Mutational analysis of a minibinder against a P-II nitrogen regulatory protein

The binder covered a surface of a Pseudomonadota P-II family nitrogen regulatory protein where hydrophobic helical side chains lie beside a strand and loops bearing charged residues. All structures were computed, and the changes in binding described here are likewise predictions rather than measurements.

Target sequence: MNAIAQRLLTIVCESVLEPFLEEELPKLGVHGYTITDARGLGSHGRRSGAWRKEGNIRVEILCDEALAEVIVTHLRAEYERDYGLLIFSAPVQVHSA

Starting binder sequence (91 residues): MKKIEELFKELEELFSEFKVIFSEDSIEELEEKVFEKIDKGHYDEVEEALRNLNKNVGDDFNSYSENGKKVARKVFKVILKLIAEVRRLAR

The predicted pose of the binder on its target:
Amino acid sequence: MNAIAQRLLTIVCESVLEPFLEEELPKLGVHGYTITDARGLGSHGRRSGAWRKEGNIRVEILCDEALAEVIVTHLRAEYERDYGLLIFSAPVQVHSA
Amino acid sequence: MKKIEELFKELEELFSEFKVIFSEDSIEELEEKVFEKIDKGHYDEVEEALRNLNKNVGDDFNSYSENGKKVARKVFKVILKLIAEVRRLAR
């Protein structure tokens, strides 16, 4: 078995944040990520109308725990107060090289 | 309100720097409508207008020159701050 243990870090946020994520993630050391369009309803209801049915994205990053911590800390400090932002991670086995 | 006025001034300066991106006339008109809607408490309409501007800039981003892209990134930042300030007013 050649799987590599990493974390899948998932960021669900408003699409207006996309240009900033694309600029900032490489600076934090992220070299690969996937962005998809997303829509839905947050279970918290949210700090408000910050969460919209449309105009959201989901960003997925495979990274180690240390990098995940750096990313989470940065994004929460910069965006959590004023924008729709949901971040979670899970351990995964990476089966490709 | 002062923060929003400052942000629109910054937006207007960015538009004047690179007219190729947008019509200058539209920023003054946008500002006027935004303040009118704020006075009426129509915060959702303000946010929608700002998101539309963001989308228009984003749709054309890859076609801009290197300098145009630098201006567009500053425009995105101002728009993001405007959305945040409108949400603070709506609370």

The binder faced the target with helices 3 and 4. Each step mutated the template, meaning the best binder so far, and was compared with it.

Step 1 was R51G+R87Y. Binder R51 (helix 3) and R87 (helix 4) both formed salt bridges with target E14, and R87 also hydrogen-bonded to the target's D82 backbone. Our model suggested that the pair severely hindered recognition. No reliable complex emerged, perhaps because neither replacement could pair with the charge of E14.

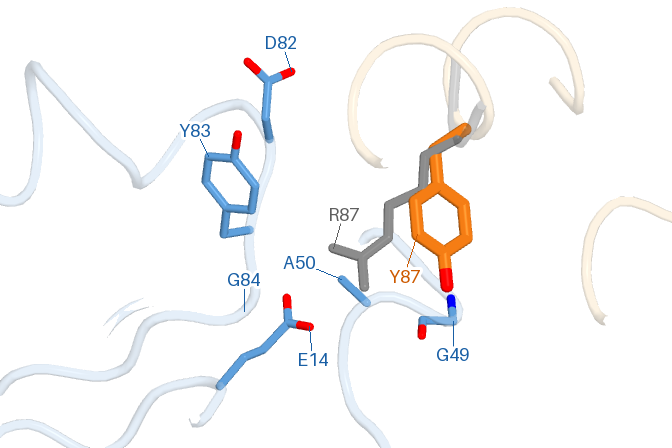
R87Y laid onto the template's pose near target E14, A50 and D82, with the old side chain gray, the new one orange and target residues blue. These views use one predicted model apiece and draw its polar contacts as dashes; the text follows the consensus of the predictions, so the two can differ.

Step 2 was N54F+F76L. N54 (helix 3) grazed target V16, while F76 (helix 4) rested against target P19 and F20. With both applied, binding was presumably enhanced, and the variant became the template. F54 covered target V16, P19 and F20, L76 kept light contact, and binder R91 gained a salt bridge to target D82. Moving the aromatic ring to helix 3 probably covered this hydrophobic patch better.

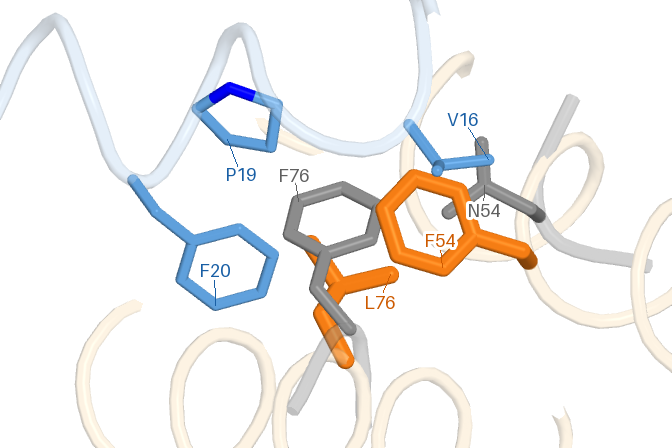
N54F and F76L beside target V16, P19 and F20.

Step 3 was E48M+L80V. E48 (helix 3) paired with target R52, and L80 (helix 4) nestled among target V16, L17, F20 and Y83. One would expect this variant to bind more weakly than the template. M48 made no lasting contact, the shorter V80 missed L17, and binder F54 lost F20. The lost salt bridge, looser packing or both may have been responsible.

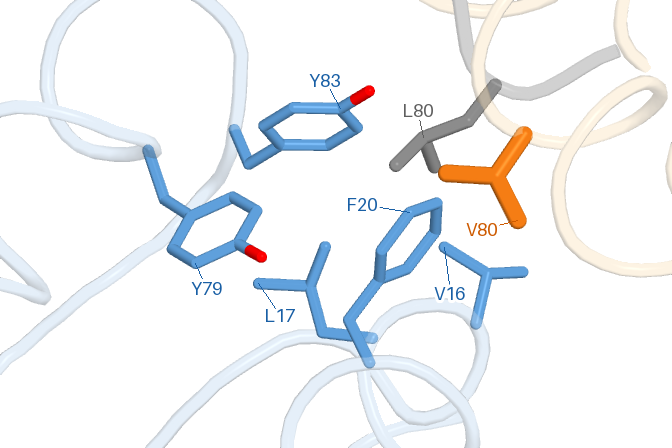
L80V among target V16, L17, F20 and Y83.

Step 4 was F54L+K77W, replacing the ring over the hydrophobic patch and a helix 4 lysine lying against target F20. This binder was predicted to bind less strongly. W77 reached target Y79 as well as F20, but L54 missed P19, suggesting that leucine covered the patch less fully.

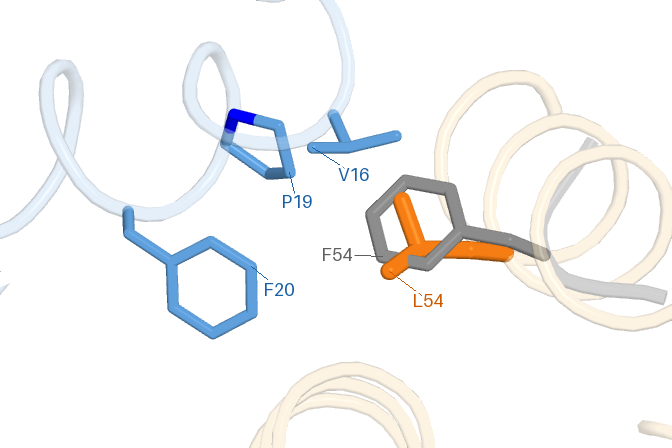
F54L beside target V16, P19 and F20.

Step 5 was E47F+A84E. E47 (helix 3) lay near the similarly charged target E14, and A84 (helix 4) sat against target D82 and Y83. Our model suggested greatly impaired recognition, with no dependable pose. A glutamate at 84 would plausibly crowd and repel D82, although F47 may also have contributed.

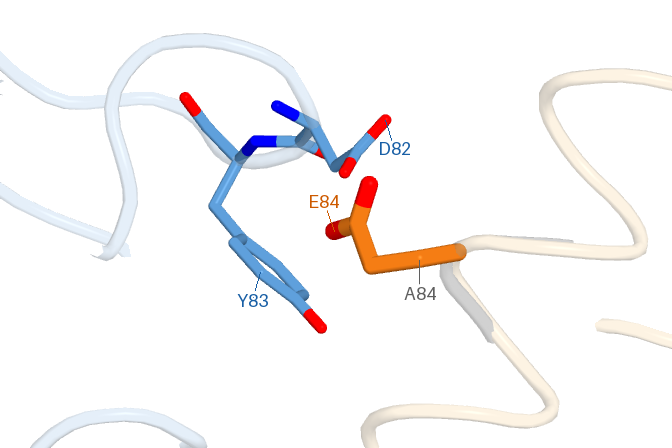
A84E laid onto the template's pose beside target D82 and Y83.

Step 6 was R73L+K77R, both in helix 4. R73 brushed target F20 and E23, and K77 lay against F20. With these mutations, binding was presumably enhanced, and both were carried forward. L73 remained peripheral, whereas R77 kept F20 and added a salt bridge to target E24 and a hydrogen bond to target Y79. Arginine's reach and broad charged tip offer a likely explanation, though it was not tested alone.

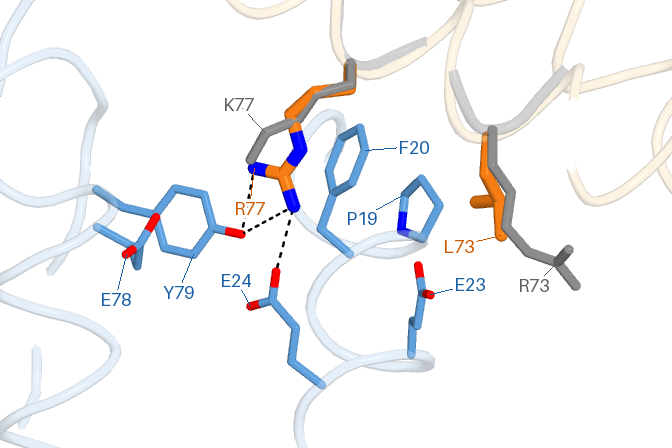
K77R and R73L near target F20, E23, E24 and Y79.

Step 7 was F54Y+L73S. F54 covered the hydrophobic patch, and L73 skimmed target P19, F20 and E23. One would expect the variant to bind far more weakly. Y54 hydrogen-bonded to the target's V16 backbone but left P19, S73 only grazed F20, and binder L76 lost its packing. The new polar groups apparently did not make up for the hydrophobic contact given up.

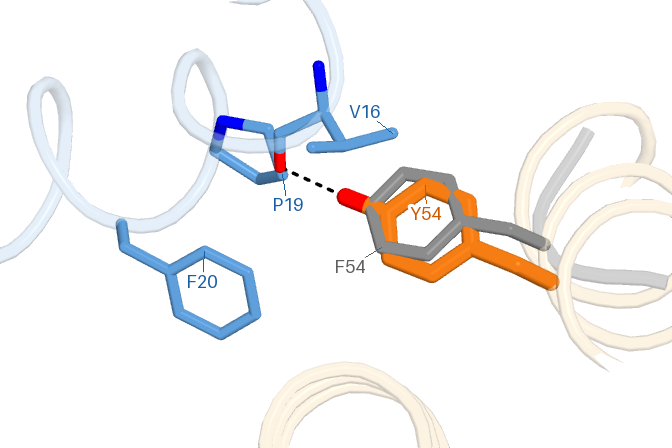
F54Y beside target V16, P19 and F20.

Step 8 was K81H+R87I, both in helix 4. Binder K81 scarcely met target Y83, while R87 linked target E14 and the D82 backbone. This binder was predicted to be much weaker, and could not be placed reliably. An isoleucine side chain can form neither link, making position 87 the likelier cause.

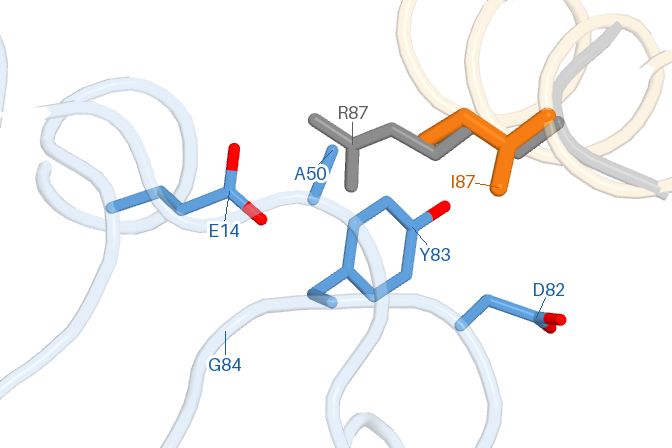
R87I laid onto the template's pose near target E14, A50 and D82.

Step 9 was F54L+R88S, altering the ring on the patch and a helix 4 arginine paired with target D82. Our model suggested that this hindered recognition. The pose shifted, L54 retained only target V16, and S88 had no stable partner. Reduced packing and the missing salt bridge probably both mattered.

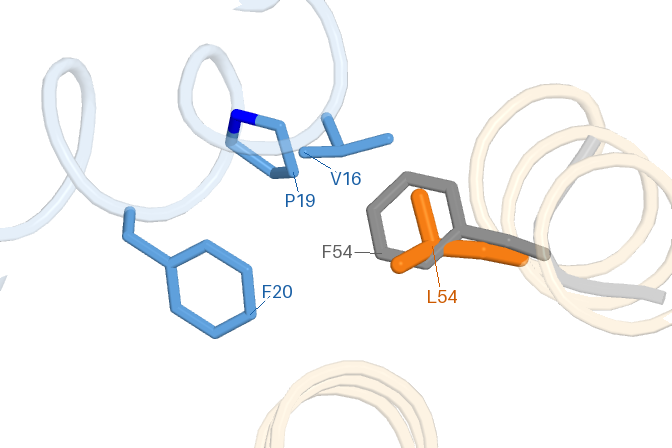
F54L near target V16, P19 and F20.

Step 10 was F54M+L80K, changing residues that both lay against target V16 and F20. With these applied, binding was presumably much reduced, and no credible complex was obtained. Lysine at 80 would bury a charge among hydrophobic side chains, a probable cost on top of losing the ring at 54.

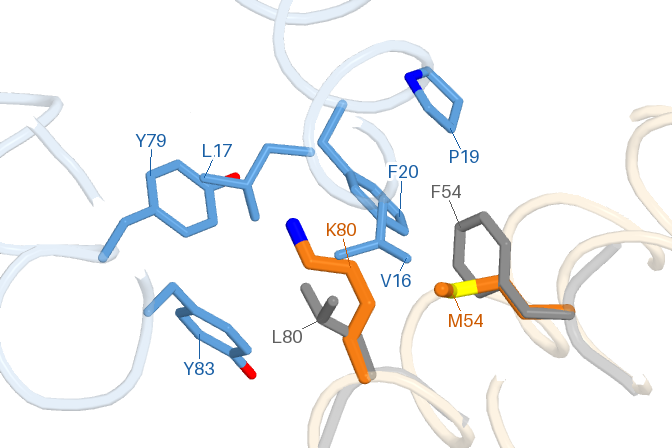
L80K and F54M laid onto the template's pose near target V16, L17, P19, F20 and Y83.

Step 11 was K3R+E47D. K3 (helix 1) had no lasting target contact, and E47 lay near the acidic target E14. One would expect this variant to bind more tightly, and it became the template. R3 stayed off the interface, while D47 formed a salt bridge with target R52. The shorter acid probably traded repulsion for attraction, and the gain came even though binder R51 lost its salt bridge to E14.

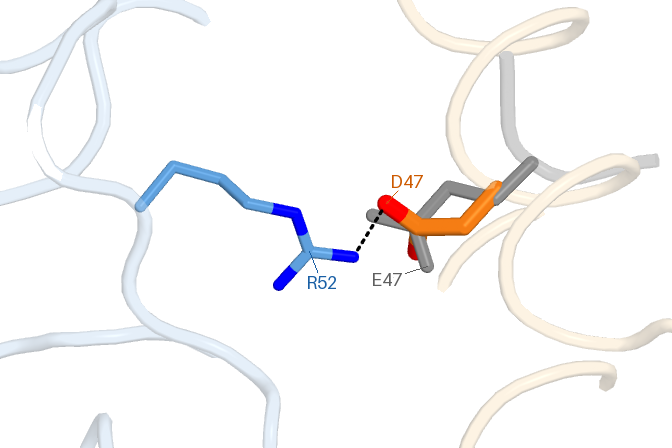
E47D beside target R52.

Step 12 was E28P+D39E, at helix 2 positions without persistent target contact. This binder was predicted to bind about as strongly as the template, which was retained. Neither new residue engaged the target, which probably explains the tolerance.

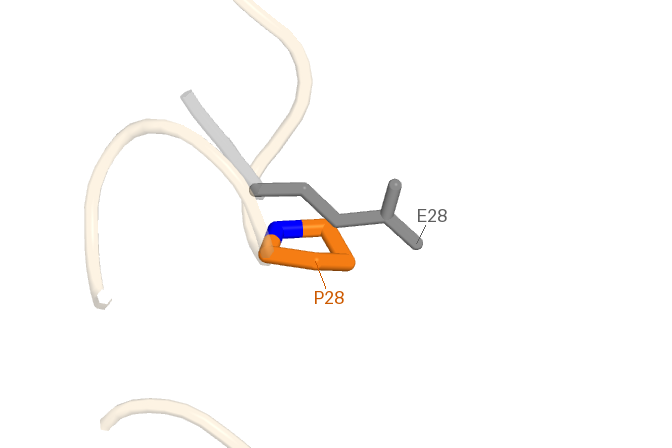
E28P, with no target residue close enough to be drawn.

Step 13 was K9A+E32K, in helices 1 and 2, where neither residue engaged the target. Our model suggested essentially unchanged recognition, and the template stood. Both replacements stayed off the interface, where charge evidently mattered little.

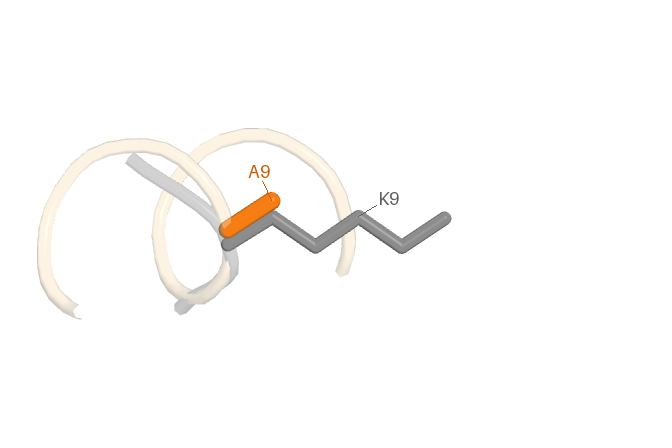
K9A, with no target residue within drawing range.

Step 14 was E12K+G58K, in helices 1 and 3, at positions lacking a steady target partner. With these applied, binding was presumably maintained, and the template was kept. K12 made no contact, but K58 lay against target P19 and formed a salt bridge with target E18. The contacts did not explain why this brought no gain.

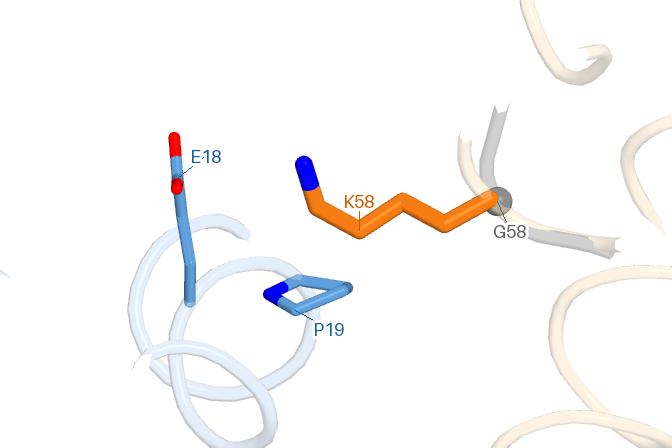
G58K beside target E18 and P19.

Step 15 was R77V+R91D. R77 engaged target F20, E24 and Y79, while the C-terminal R91 paired with target D82 and hydrogen-bonded to the target's R81 backbone. One would expect far weaker binding from this variant, which had no reliable pose. Valine presumably could not replace the polar links at 77, and D91 would face another acid.

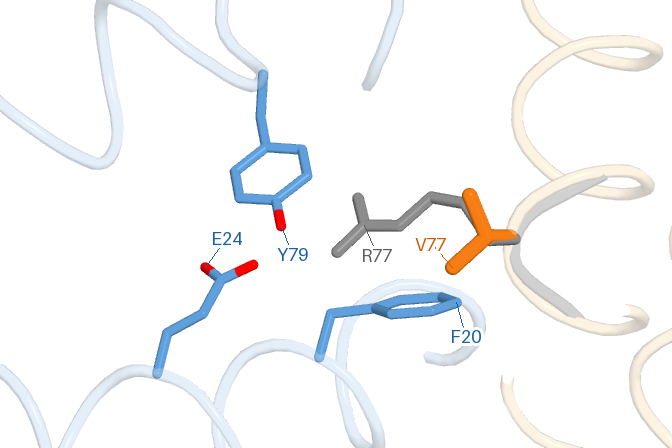
R77V laid onto the template's pose near target F20, E24 and Y79.

Step 16 was D44W+R88H. D44 (helix 3) grazed target R52, and R88 lay against target R81 while pairing with D82. This binder was predicted to bind less strongly. W44 found no steady partner, and H88 hydrogen-bonded to R81 and D82. These bonds from a mostly neutral histidine may have been worth less than the salt bridge.

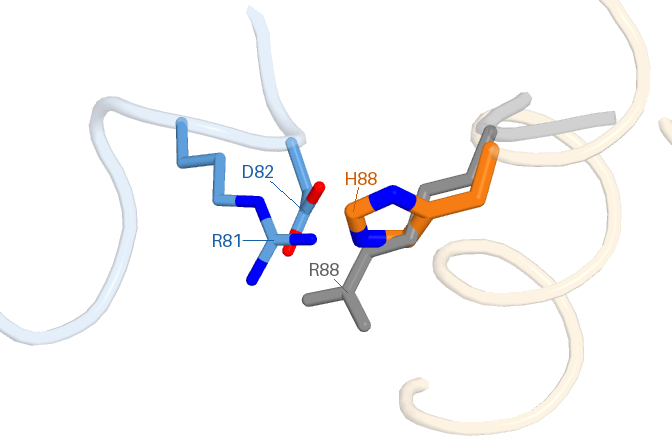
R88H beside target R81 and D82.

Step 17 was F54H+L80D, at the residues covering target V16, L17, P19, F20 and Y83. Our model suggested severely hindered recognition and gave no trustworthy complex. A polar ring and a carboxylate would likely be costly to strip of water on so hydrophobic a surface.

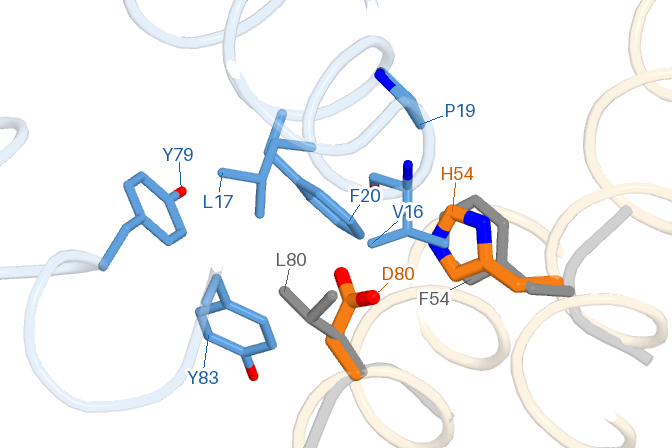
L80D and F54H laid onto the template's pose near target V16, L17, P19, F20 and Y83.

Step 18 was R51Q+R87Y. R51 now only lay near the similarly charged target R52, while R87 contacted target E14, A50 and the D82 backbone. With these applied, binding was presumably much reduced, and no pose was dependable. Since R51 had no salt bridge left to lose, the result pointed to R87, though without isolating it.

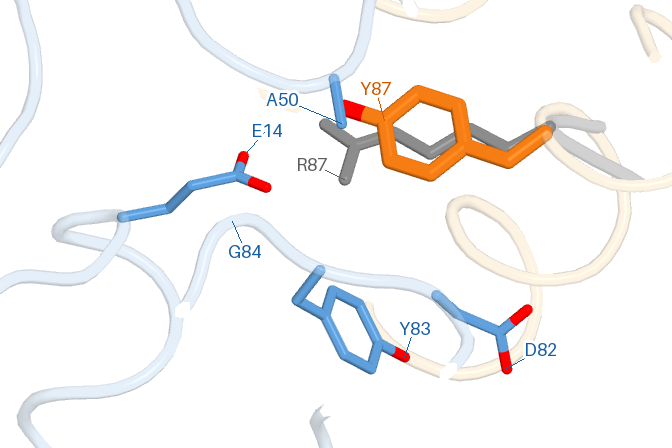
R87Y laid onto the template's pose near target E14, A50 and D82.

The best design was that of step 11, carrying K3R+E47D+N54F+R73L+F76L+K77R. It was predicted to bind far better than the starting binder, with a confidently modelled interface.

Final binder sequence: MKRIEELFKELEELFSEFKVIFSEDSIEELEEKVFEKIDKGHYDEVDEALRNLFKNVGDDFNSYSENGKKVALKVLRVILKLIAEVRRLAR

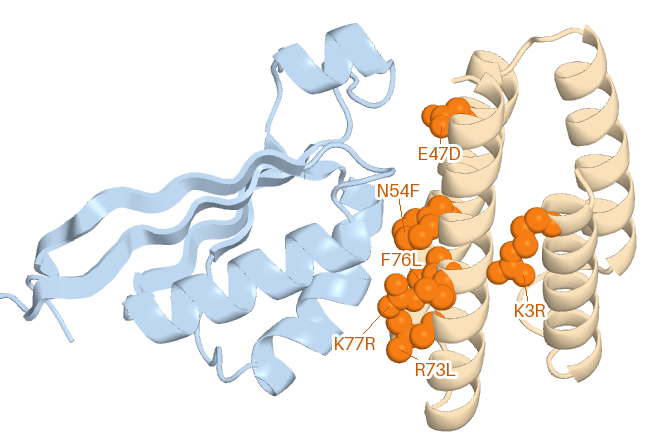
The final complex, with the target pale blue, the binder pale orange and side chains differing from the start as orange spheres.

Overall, the predictions favored a hydrophobic center on target V16, L17, P19, F20 and Y83, supplied by binder F54 and L80 with support from L76. Around it they favored arginines facing the target's acids: R77 for E24, R87 for E14, and R88 and R91 for D82. A short acid at binder position 47 suited target R52, and a small residue at 84 appeared to suit the space beside D82. The tested positions in helices 1 and 2 tolerated change. The predictions disfavored smaller or more polar residues at 54 and 80, acids facing D82, and loss of those arginines, particularly R87. Because mutations were always made in pairs, these preferences remained inferences.